Researcher: What are the two sequences we start from?

Modeller: The target is a DUF7344 domain-containing protein from Halegenticoccus, possibly just one domain of it: MAAENSELSGRDEVNDVSELLSNPRRQYVVEALDASDGDSVELAALVDDVRELEAADSGGVTDDRTAVALELHHVHLPKLADIGVATYDADRKRVTPDRTRVADLLRAAKEAYRLLSSDA
The starting binder is a nanobody, numbered sequentially along the chain: QVQLQESGGGLVQAGGSLRLSCAASGTISDKSSMGWYRQAPGKEREFVATINPEGRTAYADSVKGRFTISRDNAKNTVYLQMNSLKPEDTAVYYCAVAKDDDYDYTYWGQGTQVTVSS

Backbone model:
Amino acid sequence: MAAENSELSGRDEVNDVSELLSNPRRQYVVEALDASDGDSVELAALVDDVRELEAADSGGVTDDRTAVALELHHVHLPKLADIGVATYDADRKRVTPDRTRVADLLRAAKEAYRLLSSDA
Amino acid sequence: QVQLQESGGGLVQAGGSLRLSCAASGTISDKSSMGWYRQAPGKEREFVATINPEGRTAYADSVKGRFTISRDNAKNTVYLQMNSLKPEDTAVYYCAVAKDDDYDYTYWGQGTQVTVSS
């Protein structure tokens, strides 16, 4: 517990979690990266994974692949790169996740959500 | 070759609205996305909004809910409706058109100044 807490800068982690929680699609992107295999992930494959996750929560898929791809390319992947969760090669359309950072961010986000949603 | 002409910039009070237009002349692929970027003094150019030929959109988080991008394919024109403007929206706004499918912008306009006073 102490070693894990020392690896999480309190102020930086809060900012990273806030950035993640501010957009539902960005949360799905991080979940898809956590579940992915290999050294890197193609944007097209990530788009399909995000669409599948969204469809499972919404009872159906309404956004097409191009709409999701535009948002991932222009908004979500650059944001995730800014907070160090992944690197995004925009020319090659490939994402290289930092799998430790992805897992740490998801764990921190789940704990933050639990704290915010707990009733006394 | 594609030429882009922005219009609609200007000075506006915080909370106000502006509508930017960008007309493209020349040959544009019917698969080309159109978009808006902006650059404030001393900062790097940043993504604002994009719209594909089928009308799907994406927005930067900082403008989502306040800005609306639209296009008129018959006129090869893209619009940016900017509502609830804030001083931090002050920038030169650039129109962009993709040459190939969807993501990379090749053609850029000269830019139009938007200034939001407090």

Researcher: Where on the target does the nanobody sit?

Modeller: Mostly on helices. The site includes the target's E19, R26, L43, T66, A67, A69, L70, E71, H73, H74 and V75, with K93 on a strand and N23 and D64 in loops. So it offers a greasy patch around L70, two histidines, acidic spots at D64 and E71, and a lysine. In the binder, CDR2 and CDR3 do most of the work, helped by framework residues: F47 lies against H74 and V75, D61 pairs with R26, and K64 pairs with E71.

Researcher: How far can these answers be trusted?

Modeller: They are all computed. The complexes are modelled, and each outcome is a prediction based on how a model scores the interface; nothing has been measured.

Researcher: Start with CDR2. N52 rests on the target's L70. What's the predicted binding outcome of N52I?

Modeller: No meaningful shift, so the reference stays as it is. I52 keeps the contact with L70 and adds T66. Isoleucine is greasier than asparagine, but the extra contact seems to bring little, which is an inference.

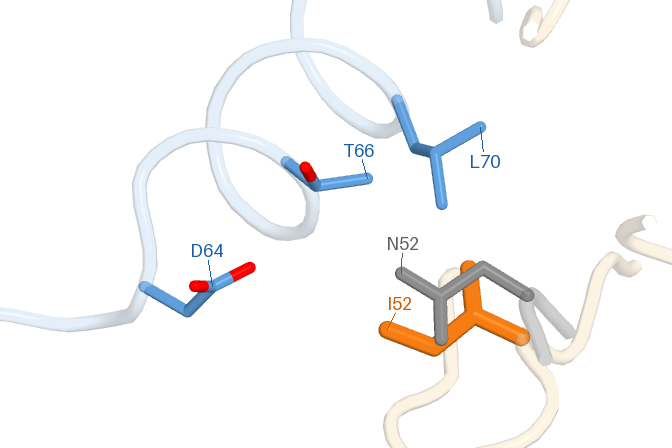
Close-up of N52I, with the old side chain in gray, the new one in orange and the target's D64, T66 and L70 in blue. Here and below, any dashes link polar atoms that lie close in one sampled model; the text goes by what most predictions agree on, which may be fewer bonds.

Researcher: The next round joins four substitutions, N52Q/Y103A/D104I/Y105D. N52 touches L70. In CDR3, Y103 covers L43, A69, L70, H73 and K93, D104 forms a salt bridge with K93 while lying near the like-charged D91, and Y105 stacks against H74. Is this variant predicted to bind less or more avidly than the reference?

Modeller: Less avidly, so it is set aside. The model finds no pose it can trust, so there are no new contacts to read. The set removes two aromatic side chains and the charge facing K93, which may be too much at once, but nothing here separates the four.

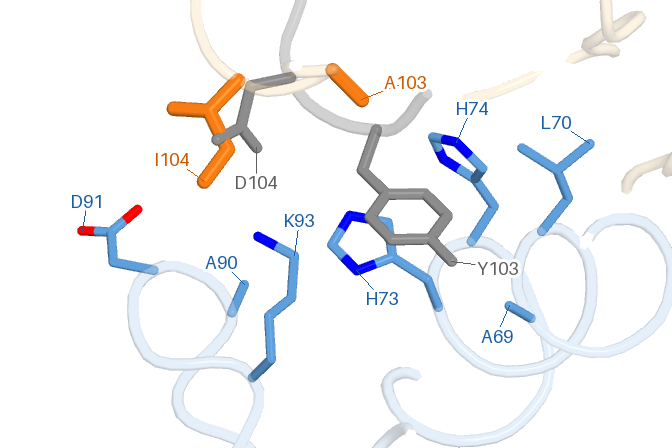
Close-up of D104I and Y103A, laid onto the earlier design's pose, with the target's A69, L70, H73, H74, A90, D91 and K93.

Researcher: A58 in CDR2 sits against L70 and E71. Is predicted binding lost with A58K?

Modeller: Yes, it declines, and A58 stays. No reliable placement emerges for the variant. A lysine might have been expected to pair with E71, but it is also long and charged, and the likely problem is fitting it beside L70.

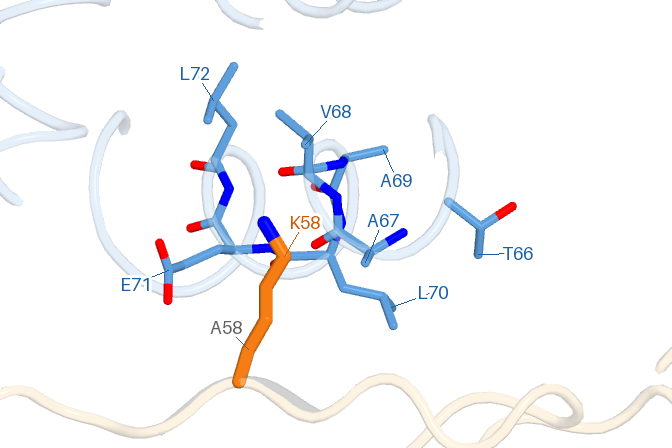
Close-up of A58K, laid onto the earlier design's pose, with the target's T66, A67, V68, A69, L70, E71 and L72.

Researcher: T50, also in CDR2, touches H74. True or false: with T50H, the binder is no longer predicted to bind as well as the reference.

Modeller: False; it is predicted to bind just as well, though not better, so the reference is unchanged. The pose shifts. H50 now contacts T66 and A67, N52 hydrogen-bonds to D64, Y105 reaches L70 and W108 reaches H74. In exchange, F47 loses H74, N52 loses L70 and R56 loses A67. The gains and losses appear to balance.

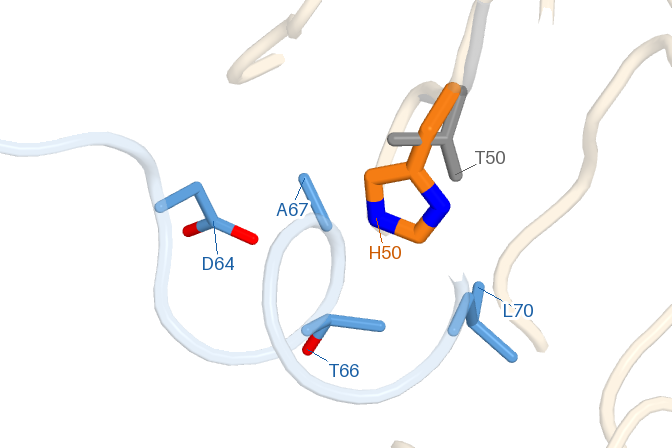
Close-up of T50H, with the old binder laid onto the new pose and the target's D64, T66, A67 and L70 shown.

Researcher: Back to A58, beside L70 and E71. Is the predicted effect of A58H on affinity positive, negative or null?

Modeller: Negative, so alanine remains. Again the model commits to no pose. Histidine is smaller than lysine but still bulkier and more polar than alanine, which probably suits the space near L70 poorly.

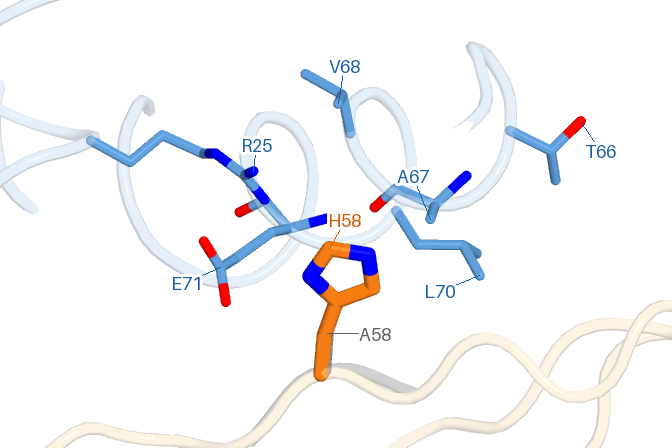
Close-up of A58H, laid onto the earlier design's pose, with the target's R25, T66, A67, V68, L70 and E71.

Researcher: In CDR1, S33 makes only a light contact with L70. What's the predicted outcome of S33R?

Modeller: A reduction, and S33 is kept. The variant's placement is too uncertain to give contacts. The likely trouble is a large, charged side chain arriving where a small one sat next to a leucine.

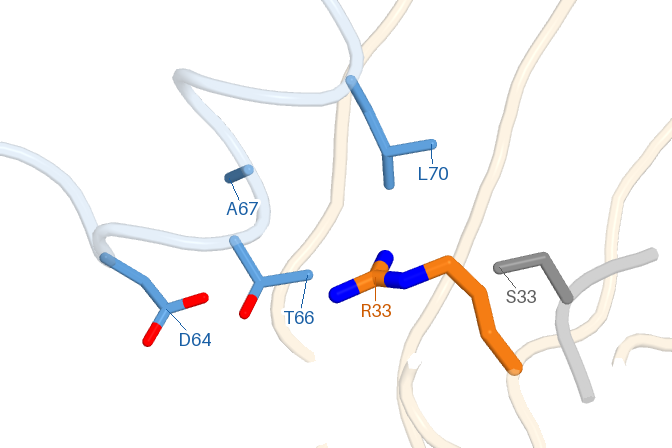
Close-up of S33R, with the target's D64, T66, A67 and L70.

Researcher: N52 still rests on L70 in the reference. Does N52F bind the target less or more avidly, by prediction?

Modeller: Less avidly; the reference holds. No dependable pose comes out. Isoleucine was tolerated here, so greasiness alone is not the obstacle; the larger phenylalanine may simply be too big.

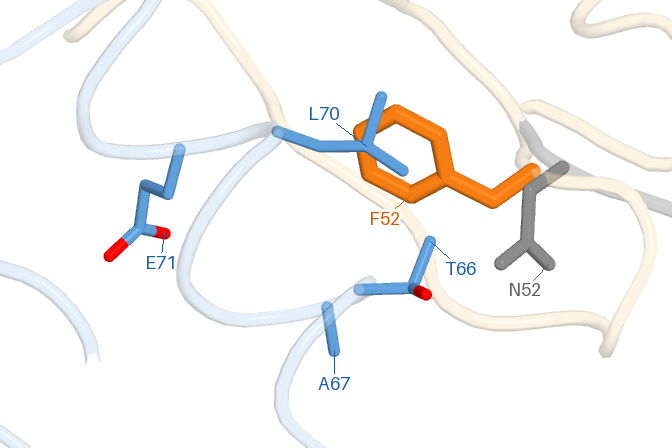
Close-up of N52F, laid onto the earlier design's pose, with the target's T66, A67, L70 and E71.

Researcher: Y103 in CDR3 spans L43, A69, L70, H73 and K93. Is predicted binding lost with Y103V?

Modeller: No, it's gained, and Y103V becomes the new reference. V103 gives up L43 but keeps the other four contacts, and its backbone hydrogen-bonds to H74. S33 now packs against L70. Some contacts go: T50 with H74, N52 with L70, and the salt bridge between R56 and D64. A compact, greasy side chain seems to suit the surface around A69 and L70 well enough to outweigh them.

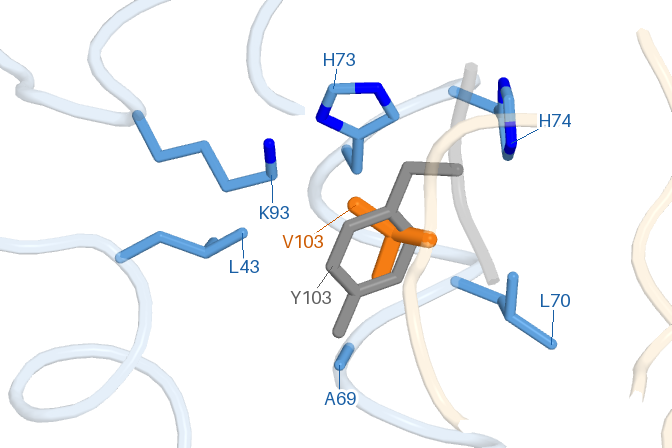
Close-up of Y103V, with the target's L43, A69, L70, H73, H74 and K93.

Researcher: V103 now contacts A69, L70, H73 and K93, with its backbone bonded to H74. True or false: with V103P, the binder is no longer predicted to bind as well as the reference.

Modeller: True, it is predicted to bind far less well, and V103 stays. The model cannot place the variant with confidence. Proline is also nonpolar, so the likelier cause is its rigid ring, which restricts the backbone at a position where the backbone itself contacts the target.

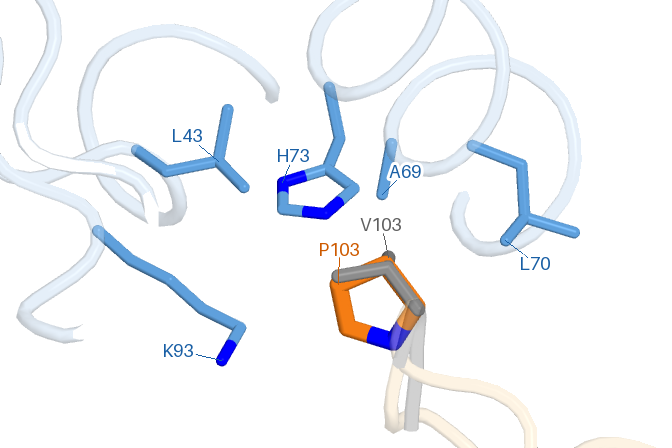
Close-up of V103P, with the target's L43, A69, L70, H73 and K93.

Researcher: Y105, also in CDR3, packs against H74. Is the predicted effect of Y105L positive, negative or null?

Modeller: Negative; the tyrosine remains. L105 has no lasting contact with the target, and the pose moves. S33 leaves L70, F47 leaves H74, and Y37 loses its hydrogen bond to H74. T50 gains A67, and E44 gains a salt bridge with R26, though it also comes near the like-charged E19. Leucine is greasy but not aromatic, so the missing ring is the probable cause.

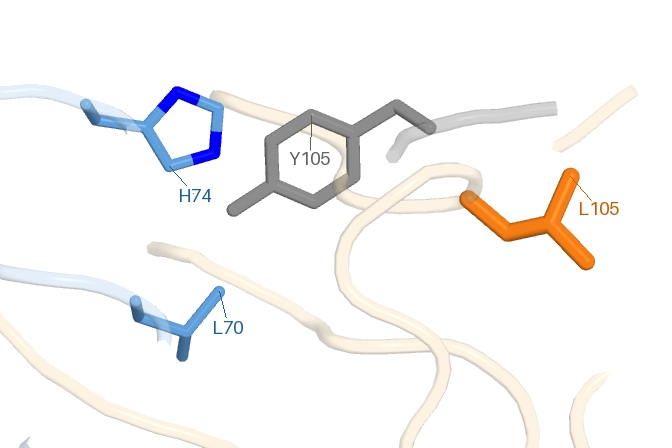
Close-up of Y105L, with the target's L70 and H74.

Researcher: In the reference, D104 hydrogen-bonds to H73 and forms a salt bridge with K93. What's the predicted outcome of D104H?

Modeller: No meaningful shift, and D104 is retained. H104 gives up both contacts and hydrogen-bonds to the backbone of A90 instead. The contacts don't fully explain why losing a salt bridge costs so little.

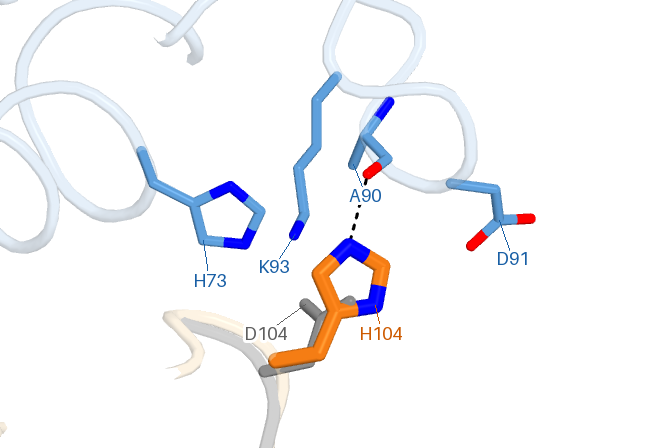
Close-up of D104H, with the target's H73, A90, D91 and K93.

Researcher: Since Y103V came in, N52 hydrogen-bonds to D64 rather than touching L70. Is N52T predicted to bind less or more avidly than the reference?

Modeller: More avidly, so N52T joins Y103V in the reference. T52 drops the hydrogen bond and packs on A67. Threonine is compact and partly nonpolar, which plausibly suits a small alanine neighbour.

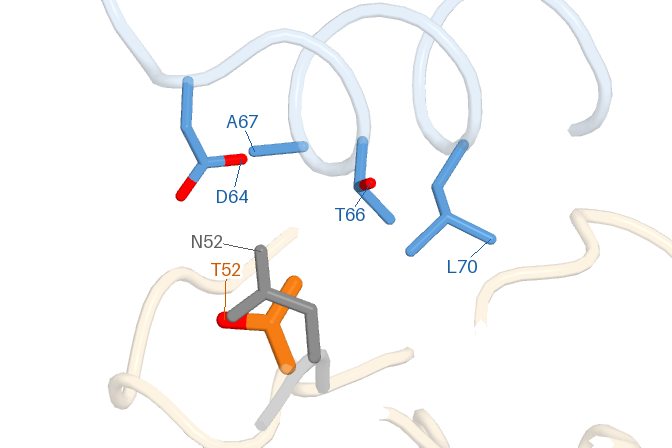
Close-up of N52T, with the target's D64, T66, A67 and L70.

Researcher: D30 in CDR1 has no steady contact with the target. Is predicted binding lost with D30S?

Modeller: No, it's preserved, without any gain, so D30 stays. S30 makes no steady contact either, which fits a position away from the interface.

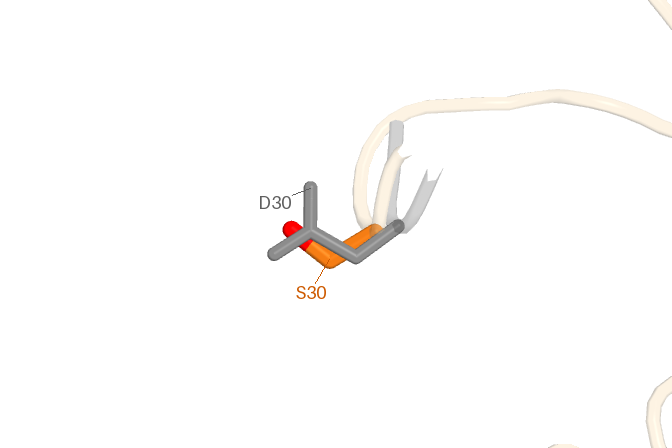
Close-up of D30S, where no target residue is close enough to be drawn.

Researcher: T57 in CDR2 doesn't touch the target steadily either. True or false: with T57P, the binder is no longer predicted to bind as well as the reference.

Modeller: False; it is predicted to bind better, and T57P is carried forward. P57 itself still touches nothing, but T52 now also packs on T66. Proline is rigid, so it may steady the loop, though the contacts offer only thin support for that.

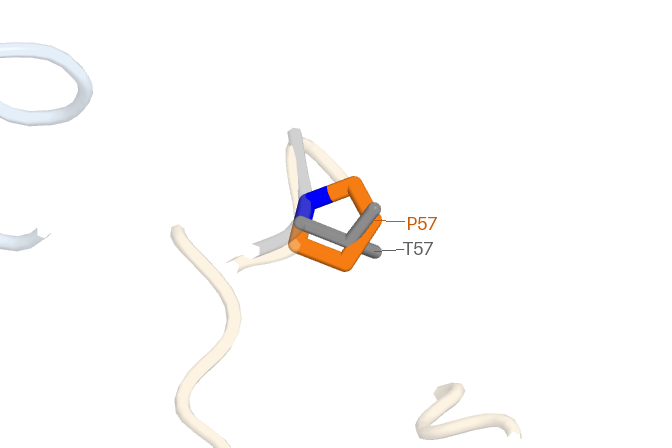
Close-up of T57P, where no target residue is close enough to be drawn.

Researcher: Y59, at the end of CDR2, only grazes V75. Is the predicted effect of Y59N positive, negative or null?

Modeller: Null, and the reference keeps Y59. N59 grazes V75 in the same way, so the large change in side chain matters little where contact is this slight.

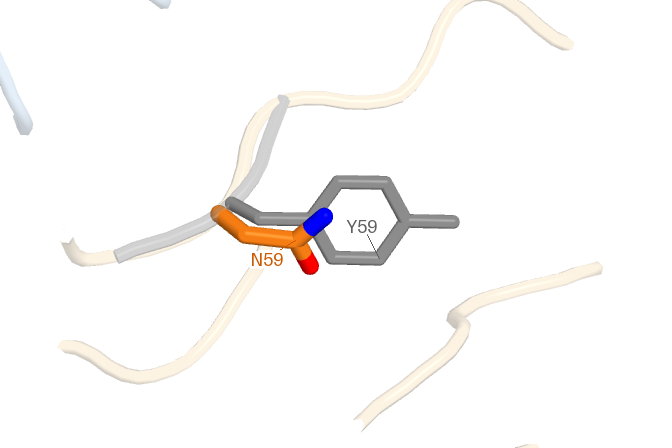
Close-up of Y59N, where no target residue is close enough to be drawn.

Researcher: Another combined round: E54R/R56D/V103Y/Y105H. In CDR2, E54 lies near the like-charged D64, while R56 pairs with D63 and packs on A67, with the like-charged R25 nearby. In CDR3, V103 covers A69, L70, H73 and K93 and its backbone bonds to H74, and Y105 packs on H74. What's the predicted outcome?

Modeller: A large reduction, so all four are dropped. Yet many contacts look sound. R54 forms a salt bridge with D64, Y103 regains L43 and keeps the rest, and H105 still packs on H74. On the other side, D56 puts a negative charge near D64 and loses the pairing with D63, and D104 comes close to D91. That repulsion may contribute, but the contacts don't account for so large a drop, and the four can't be told apart.

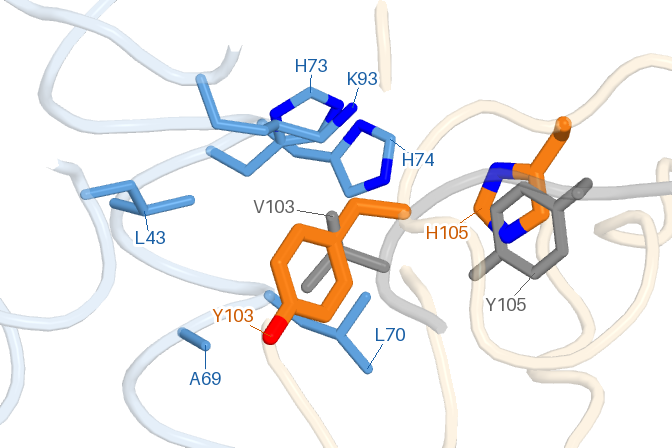
Close-up of V103Y and Y105H, with the target's L43, A69, L70, H73, H74 and K93.

Researcher: A58 now packs on E71 alone. Is A58V predicted to bind less or more avidly than the reference?

Modeller: More avidly, and A58V enters the reference. V58 contacts E71, just as alanine did. Valine is slightly larger and still nonpolar, unlike the lysine and histidine tried here, so a modest greasy side chain seems to be what fits.

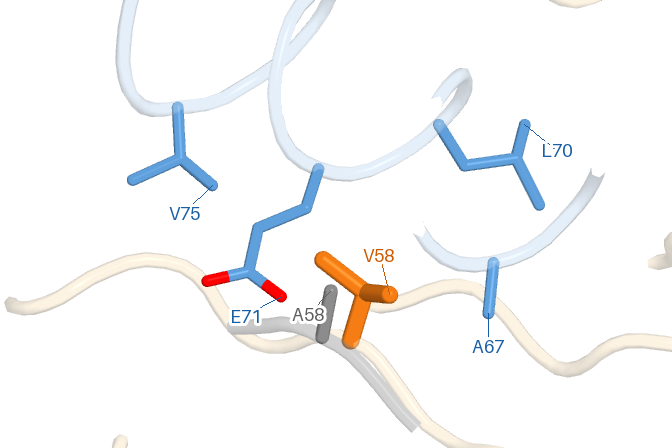
Close-up of A58V, with the target's A67, L70, E71 and V75.

Researcher: Y105 still packs on H74. Is predicted binding lost with Y105F?

Modeller: No, it's preserved, but not improved, so Y105 remains. F105 packs on H74 as before. The tyrosine's hydroxyl therefore looks dispensable, while the aromatic ring is kept.

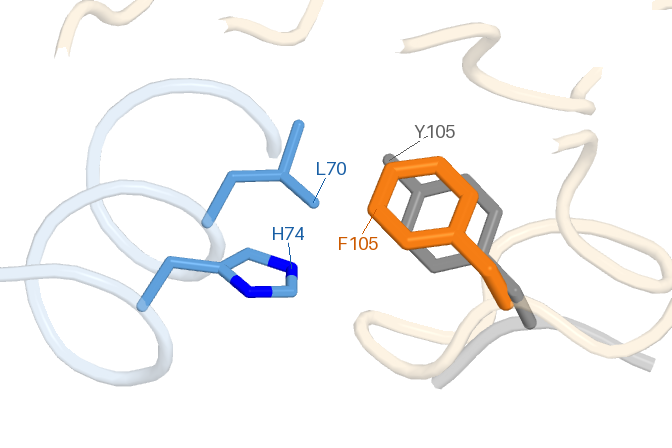
Close-up of Y105F, with the target's L70 and H74.

Researcher: Now P53G/R56S/A98S/Y105F together. R56 forms a salt bridge with D63 and Y105 packs on H74, while P53 in CDR2 and A98 in CDR3 have no steady contact. True or false: the binder is no longer predicted to bind as well as the reference.

Modeller: False; it is predicted to bind better, and all four are adopted. S56 trades the salt bridge for a hydrogen bond to D64 and packs on it. T52 also hydrogen-bonds to D64, E54 packs there, and F105 reaches L70 as well as H74. Y37 no longer packs on H74, and G53 and S98 touch nothing. Y105F alone made no difference, so the gain probably depends on the other three or on the combination. Small, polar S56 may let CDR2 settle closer to D64.

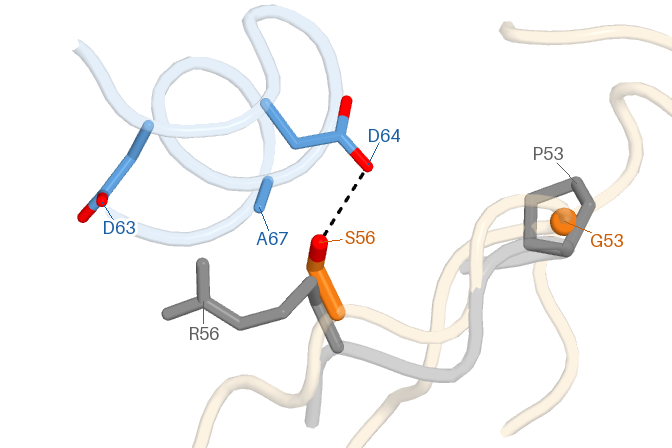
Close-up of R56S and P53G, with the target's D63, D64 and A67.

Researcher: Which design is the overall best, then?

Modeller: That last one, which carries N52T/P53G/R56S/T57P/A58V/A98S/Y103V/Y105F relative to the start and is predicted to bind far better than it: QVQLQESGGGLVQAGGSLRLSCAASGTISDKSSMGWYRQAPGKEREFVATITGEGSPVYADSVKGRFTISRDNAKNTVYLQMNSLKPEDTAVYYCAVSKDDDVDFTYWGQGTQVTVSS

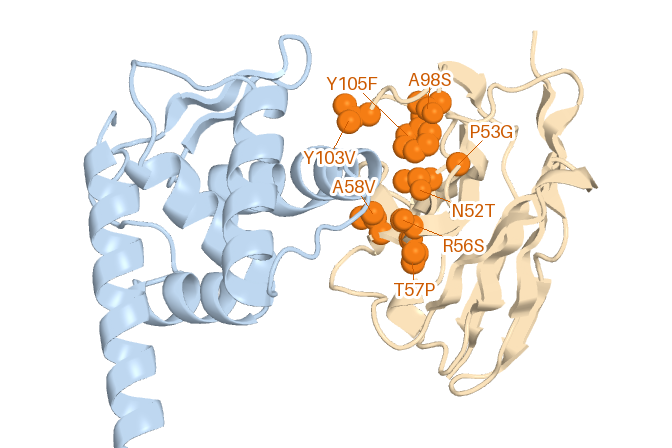
The whole final complex, with the target in pale blue, the binder in pale orange and the side chains that differ from the start as orange spheres.

Researcher: What does this target want from a binder?

Modeller: The predictions favor a compact, greasy side chain at 103, against A69, L70, H73 and K93. Valine beats tyrosine there, and proline is strongly disfavored. Position 105 wants an aromatic ring against H74: tyrosine and phenylalanine score alike, and leucine scores worse. At 58, beside E71, valine is favored over alanine, while lysine and histidine are disfavored, so a nearby acid is no guarantee that a basic residue will help.

Researcher: And the rest of CDR2?

Modeller: Position 52 favors threonine, which ends up touching D64, T66 and A67. Isoleucine only matched the original asparagine, and phenylalanine did worse. Serine at 56 and glycine at 53 belong to a favorable set, but their separate effects are unknown. Proline at 57 helps without touching the target. T50 can become histidine without a predicted loss.

Researcher: What about charge, and what should be avoided?

Modeller: D61 pairs with R26 throughout the best design, despite E19 nearby. D104 pairs with K93, yet histidine is tolerated there, so that salt bridge looks useful rather than essential. Avoid bulk and charge at 33, near L70. Be wary of adding acids beside D64: aspartate at 56 appeared only in a combination that fared badly, so the warning is tentative, and E54 sits near D64 even in the best design. Whether any of these designs really binds remains to be tested.